# Reading the interface of a CheW minibinder

The surface of CheW covered here is built mostly from β-strands, with a patch of hydrophobic side chains bordered by arginines and glutamates. This CheW, a chemotaxis coupling protein, comes from Campylobacterales, and its designed partner is a 90-residue minibinder.

Target sequence: MEQNTLQSRRERYLTFYLGEEQYGIAIDRIKEIIAMMKVTHVPKTPEYIKGVINLRGSIIPVVDTRLRFGMETRESDMNTTIVIVEVDKVNIGFIVDRVEEVASIDSANLSEPPKFGNNIDTDFICSMAQMEENVVMILDVLKLFEADELISLEQIQKTQTQTGE

Starting binder: SNYDYYNIYLIVIPDKKEFKQLTKDFKKAGIEFTTKKRPNGDAKPEDKDKNEYLIKAMVPDKKYDKAKELMEDVLGDDEDALVLHGPGFR

Predicted complex (target, then binder):
């Protein structure tokens, strides 16, 4: 009789690329994954806020994740993907260069991220996952945006819903 | 109209029978997909099949409800299967 059913939990992440670096988000944060589509620009927003999309009547603000991380953007291609992520009270579309896979990662292979000098700009990286040949940087999406940024994104969603009539 | 608008489903199924059924149903419904087989990292030593089966489905918006129905019919009671995309319509 096997009564030792406690097993280490493998956590699941959506992995994706920004440039040549691989990142991961816990799958319970993921609401939808769609191919890149035309984004309706919203004026007077930071450059990384590309605008909104309309998904079956729901208005979703979309950010360029490359720009949010201070990277160069790339032209959209067949791999360019919008990942809809629940961040607190807002669903936000993250433009990424490509989604890779659903990875099942043993917690034993998660380590603390290295300290990047004296800069705190990387608080949103909560761990690193050592995979076969690659390292995946696991994101804490709640730390990616300041509270006032989330309020602004929520207001964009509400305002564009009213004007989409 | 924007026919480039696709819902992307990433599906992980550790049961070969369910995998075969869902791919058959997707083909019948005209839903485009690709598949992959990989070792199941959560497989126990006593499991007969040590693999899991992946489906990446590109579902145009007008087939969203049909794809959701098919996935629920085949996988709805399988706690070991994963459908990454979830029902978001309505």
């Amino acid at each position: 009789m096997e009564q030792n059913t406690l097993q280490s939990r493998r956590e699941r992440y959506l992995t994706f690329y920004l440039g040549e670096e691989q990142y991961g988000i816990a799958i319970d944060r993921i609401k939808e994954i769609i191919a890149m589509m035309k984004v309706t620009h919203v004026p007077k927003t930071p450059e990384y806020i590309k605008g909104v999309i309309n998904l079956r009547g729901s208005i979703i603000p979309v950010v360029d994740t490359r720009l949010r991380f201070g990277m160069e953007t790339r032209e959209s291609d067949m791999n360019t993907t919008i990942v809809i992520v629940e961040v607190d009270k807002v669903n936000i579309g993250f433009i990424v260069d490509r989604v890779e896979e659903v990875a099942s990662i043993d917690s034993a292979n998660l380590s603390e991220p290295p300290k990047f000098g004296n800069n705190i700009d990387t608080d949103f990286i909560c761990s690193m996952a050592q995979m076969e040949e690659n390292v995946v940087m696991i994101l804490d999406v709640l730390k990616l945006f300041e509270a006032d940024e989330l309020i602004s994104l929520e207001q964009i969603q509400k305002t564009q819903t009213q004007t989409g009539e | 109209s924007n026919y480039d608008y696709y819902n992307i489903y990433l599906i992980v199924i550790p049961d070969k029978k369910e995998f075969k059924q869902l791919t058959k149903d997707f083909k019948k419904a005209g839903i485009e997909f690709t598949t992959k087989k990989r070792p199941n990292g959560d497989a126990k030593p006593e499991d007969k099949d040590k693999n899991e089966y992946l489906i990446k489905a590109m579902v145009p918006d007008k087939k969203y409800d049909k794809a959701k129905e098919l996935m629920e019919d085949v996988l709805g009671d399988d706690e070991d299967a994963l459908v990454l995309h979830g029902p978001g319509f309505r």

Each variant adds one binder mutation to the running best and is compared with it. All structures and effects are computational predictions, judged at the interface rather than measured.

## The first two strands

Ile8Thr, in the binder's first strand, is predicted to bind more weakly. Ile8 makes a backbone hydrogen bond with target Ile33 and rests against both Ile33 and Ile34. With threonine, the binder cannot be placed reliably, so its contacts are unknown. A smaller, polar side chain plausibly suits these oily neighbours less well, and Ile8 stays.

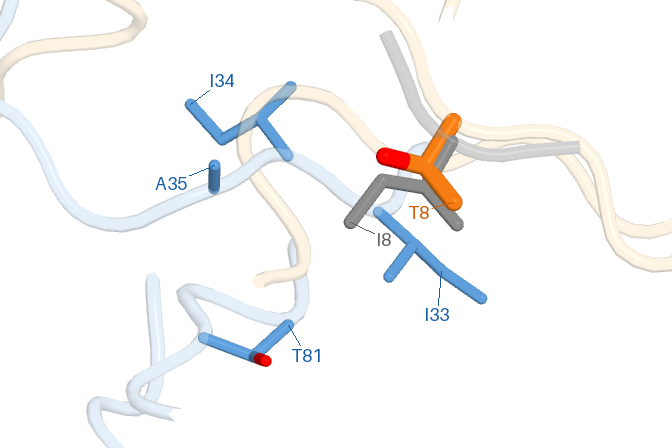
Ile8Thr laid onto the earlier pose, with the old side chain in gray, the new one in orange, and target Ile33, Ile34, Ala35 and Thr81 in blue. Here and below, any dashes link polar atoms that lie close in one sampled model; only those that persist from model to model count as bonds in the text.

In the second strand, Arg38Asp is predicted to be damaging. Arg38 forms a salt bridge with target Glu101 and a hydrogen bond to the backbone of Val102. The variant yields no trustworthy arrangement, but a short, negative aspartate would probably lose both interactions and repel the glutamate. The starting design remains the running best.

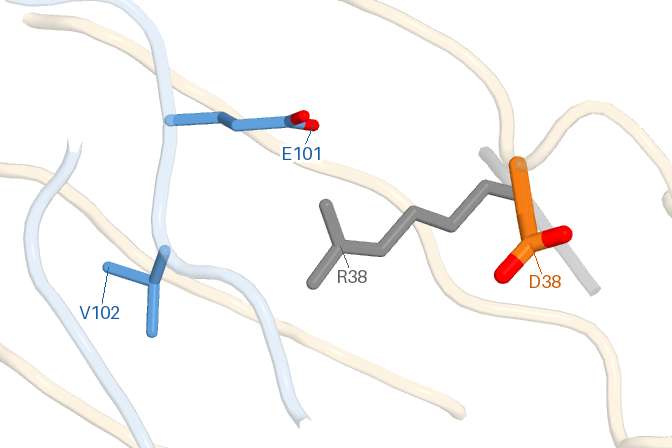
Arg38Asp with target Glu101 and Val102.

## The second helix and the C-terminal loop

Tyr64Arg, in the second helix, is predicted to bind far more tightly and becomes the running best. Both side chains lie against target Arg56, and the arginine brings two positive charges together, which is normally unfavorable. The binder also shifts, loosening the contacts of its Asp42 with target Arg10 and its His85 with target Glu32. These local changes do not explain the gain, which may come from the new pose as a whole.

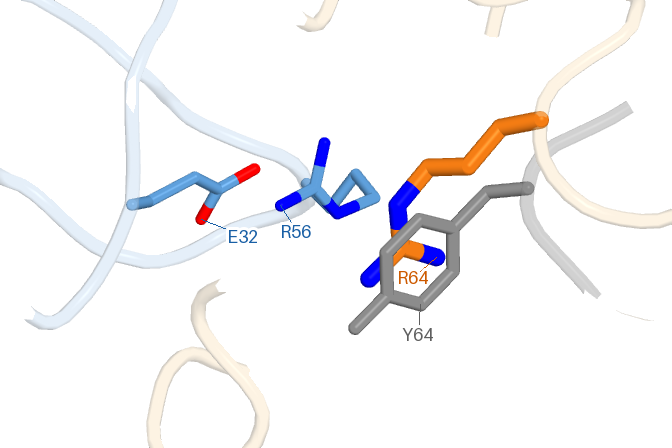
Tyr64Arg with target Glu32 and Arg56.

His85Gly, in the C-terminal loop, is predicted to be strongly advantageous. Histidine only grazes target Ile30, Lys31 and Glu32, whereas glycine makes a backbone hydrogen bond with target Ile33. Small and flexible, glycine probably lets the main chain approach the target strand. It is carried forward alongside Arg64.

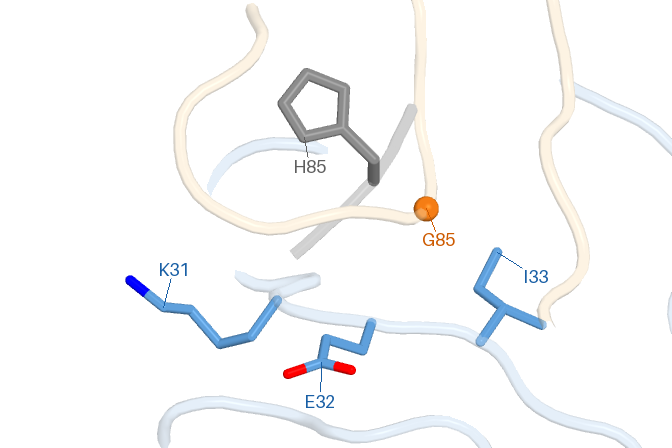
His85Gly with target Lys31, Glu32 and Ile33.

## The hydrophobic patch and its rim

The loop mutation Asp42Gln is predicted to weaken binding. Aspartate makes only glancing contact with target Arg10 and Arg12, its salt-bridge partners in the starting design. Glutamine leans on Arg10 and hydrogen-bonds to target Ser104, but these contacts may not repay the loss of a negative charge near two arginines. Asp42 is kept.

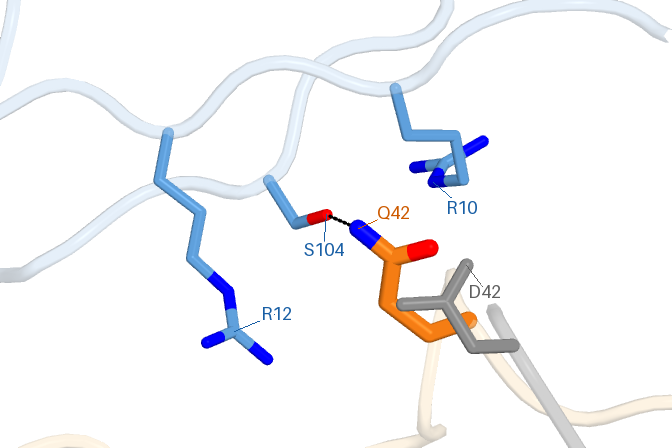
Asp42Gln with target Arg10, Arg12 and Ser104.

With Leu84Arg, in the fourth strand, the design is predicted to bind more weakly. Leucine nestles among target Leu14, Ile27, Ile30, Ile33 and Val102. Arginine keeps only Ile27, and binder Leu82 loses its own contact with that residue. This hydrophobic cluster probably has little to offer a charged group, so leucine stays.

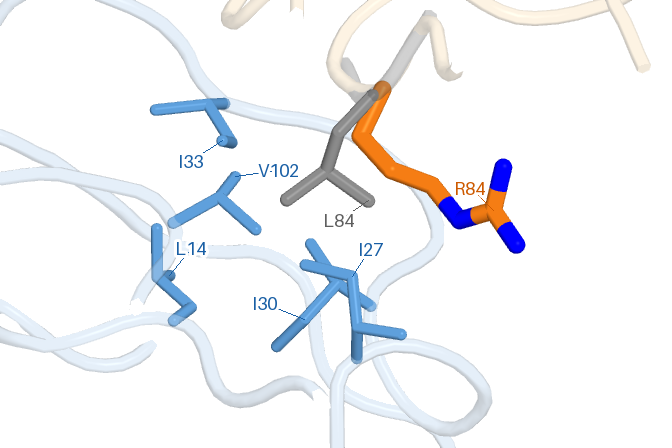
Leu84Arg with target Leu14, Ile27, Ile30, Ile33 and Val102.

Pro87Met, in the C-terminal loop, is predicted to be tolerated, with no clear gain. Proline sits against target Glu32, while methionine finds no consistent partner, suggesting that this contact contributes little. The running best keeps proline.

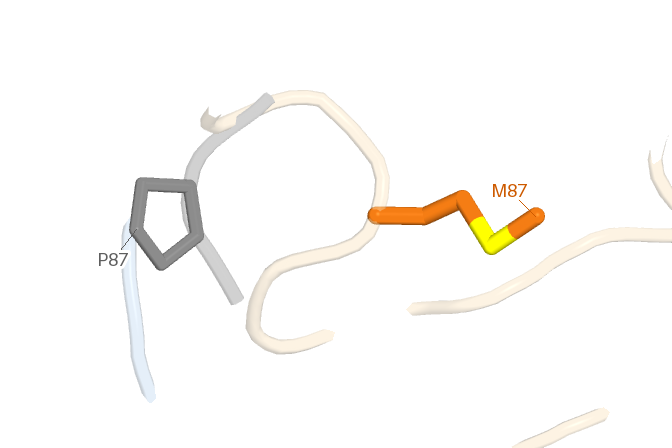
Pro87Met, with the old binder laid onto the new pose and no target residue close enough to draw.

Back in the first strand, Leu10Ile is predicted to be damaging. Leucine reaches target Ile33, Glu101 and Val102. Isoleucine reaches only Val102, which in turn loses contact with binder Val12. The two isomers are similarly hydrophobic, so shape is the likely cause: isoleucine branches closer to the backbone. Leu10 is retained.

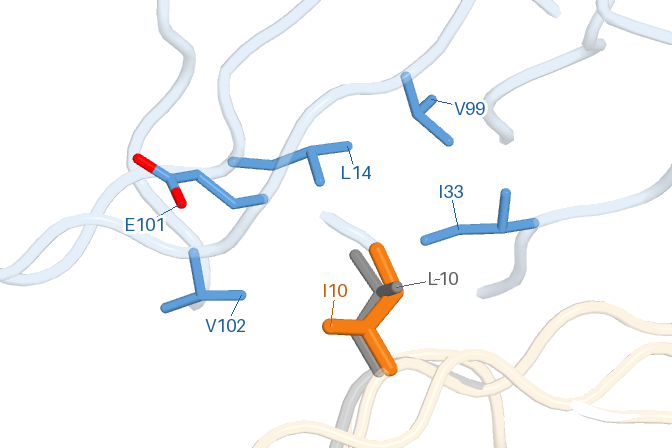
Leu10Ile with target Leu14, Ile33, Val99, Glu101 and Val102.

## The flanking loops

Tyr5Phe, near the binder's N-terminus, is predicted to bind about as tightly as the running best. Tyrosine contacts target Met37 and Leu55. Phenylalanine adds target Ile34 and Arg56, while binder Asn7 gains a hydrogen bond to that arginine. The hydroxyl appears dispensable, but the extra contacts bring no clear benefit, and Tyr5 stays.

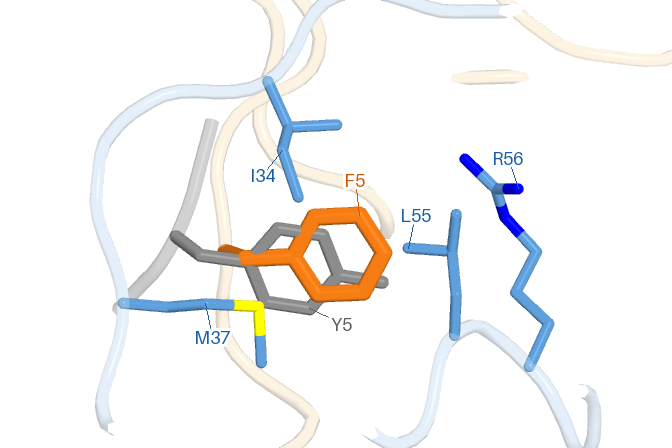
Tyr5Phe with target Ile34, Met37, Leu55 and Arg56.

For Asp42Pro, the prediction is weaker binding. Aspartate brushes target Arg10 and Arg12, and proline brushes only Arg10. Proline may also constrain the loop, but it shares with glutamine the loss of negative charge, which is the simpler explanation for both results. Aspartate again stays.

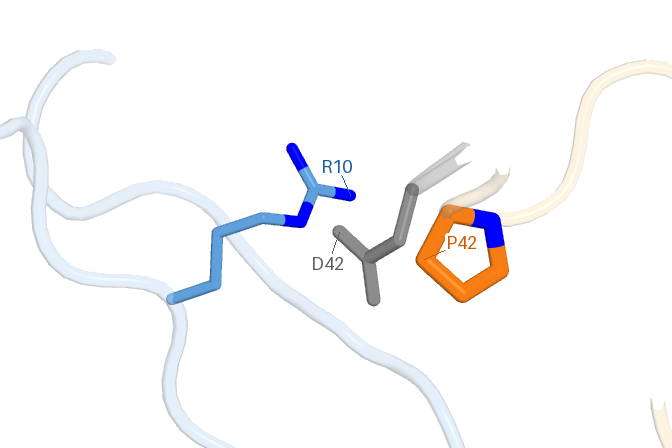
Asp42Pro with target Arg10, the old binder laid onto the new pose.

Gly86Met, in the C-terminal loop, is predicted to bind more tightly and joins the running best. Glycine skims target Lys31 and Glu32, and methionine only skims Lys31, so direct contact hardly accounts for the gain. However, neighbouring binder Pro87 now settles against Lys31, which suggests that methionine helps by adjusting the loop's shape.

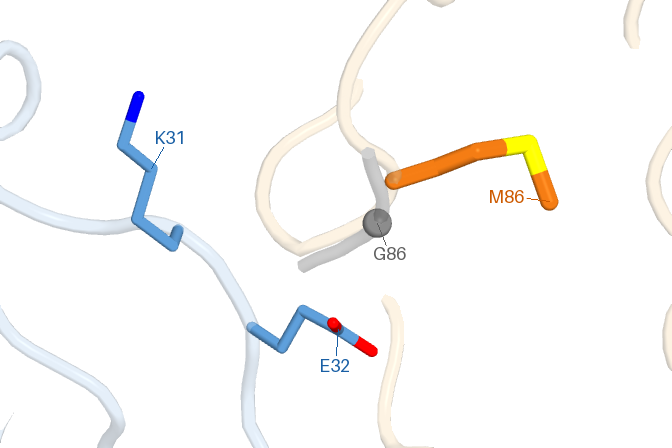
Gly86Met with target Lys31 and Glu32.

## Around the edges of the site

Lys56Arg, in the binder's third strand, is predicted to be neutral. Either side chain hydrogen-bonds to the backbone of target Val99, so the two long, positive residues seem interchangeable here. Binder Leu10 loses contact with target Glu101 at no evident cost. Lysine is kept.

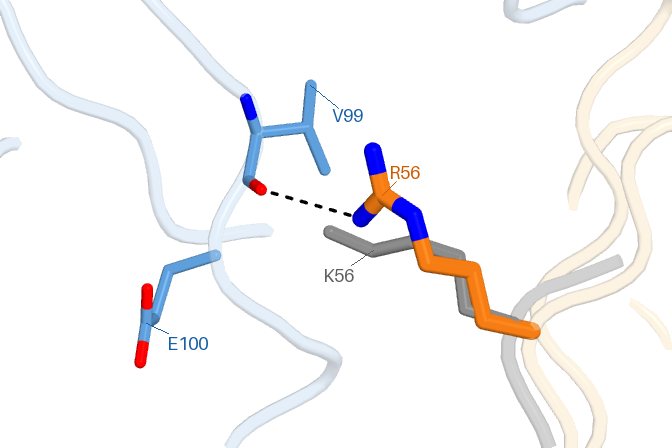
Binder Lys56Arg with target Val99 and Glu100.

Tyr5Trp leaves predicted binding essentially unchanged. In the current running best, tyrosine lies against target Ile34, Met37 and Leu55 and hydrogen-bonds to target Arg56. Tryptophan keeps the hydrophobic contacts but drops that bond. Meanwhile, binder Asn7 bonds to target Arg56, and binder Tyr6 gains a contact with target Ala35. All three aromatic residues tried appear to cover this surface adequately, and tyrosine remains.

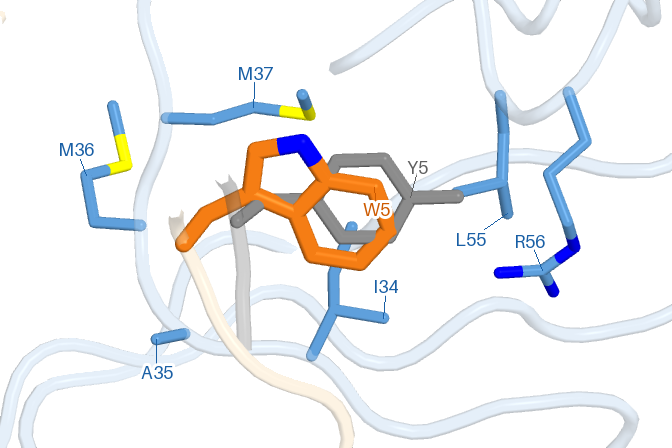
Tyr5Trp with target Ile34, Ala35, Met36, Met37, Leu55 and Arg56.

The loop mutation Gly41Pro is predicted to be tolerated. Proline turns a faint contact with target Arg10 into a fuller one, yet the design fares about the same and Gly41 stays. Extra packing on this arginine seems to be worth little.

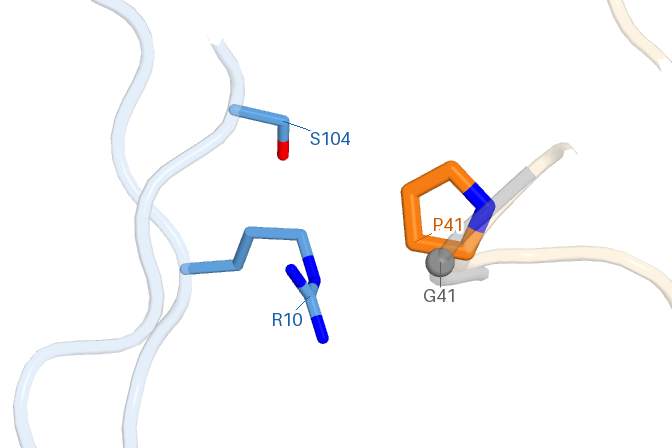
Gly41Pro with target Arg10 and Ser104.

Asn7Leu, in the first strand, is predicted to make no appreciable difference. Both residues only lightly touch target Glu32, Ile33, Ile34 and Arg56, which may be why the switch from polar to hydrophobic matters so little. Asparagine is retained.

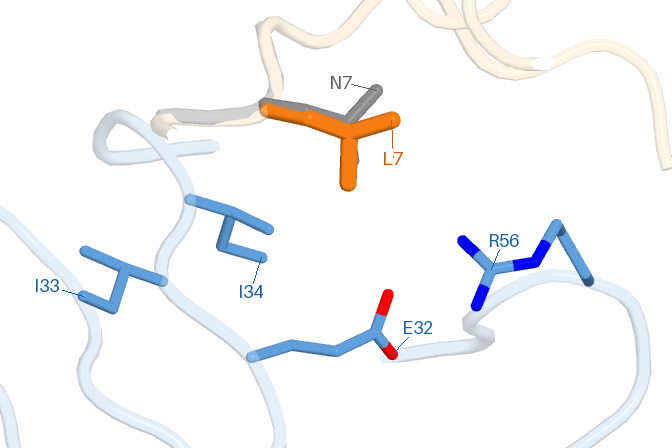
Asn7Leu with target Glu32, Ile33, Ile34 and Arg56.

## The whole interface

The best design overall combines Tyr64Arg, His85Gly and Gly86Met. It is predicted to bind far more tightly than the start, with a confidently modelled interface.

Final binder: SNYDYYNIYLIVIPDKKEFKQLTKDFKKAGIEFTTKKRPNGDAKPEDKDKNEYLIKAMVPDKKRDKAKELMEDVLGDDEDALVLGMPGFR

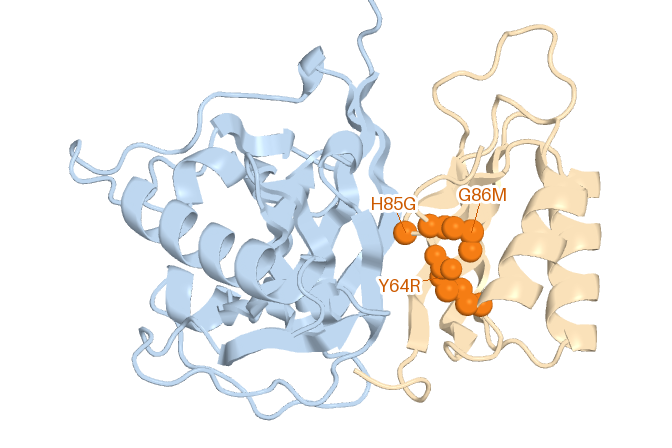
The final complex, with the target in pale blue, the binder in pale orange and the side chains that differ from the start as orange spheres.

The predictions favor a binder that pairs its first strand with CheW, through backbone bonds from Tyr6 and Ile8 to target Ala35 and Ile33. Well-fitted hydrophobic side chains at binder Ile8, Leu10 and Leu84, supported by Val12 and Leu82, cover the patch around target Ile33 and Val102. At the rim, complementary charges are favored: binder Arg38 beside target Glu101, and binder Asp42 near target Arg10 and Arg12.

Arginine is strongly preferred to tyrosine at binder position 64, although its contacts do not show why. The C-terminal loop does best with Gly85 and Met86, possibly for reasons of loop shape, since the Gly85 backbone bond is not among the final model's clear contacts. Binder position 5 accepts each aromatic residue tried, and positions 7, 41, 56 and 87 tolerate the swaps tested.

The changes to avoid, by these predictions, are polar or charged side chains in the hydrophobic patch, branching next to the backbone at binder position 10, a reversed charge at 38 and the loss of the negative charge at 42.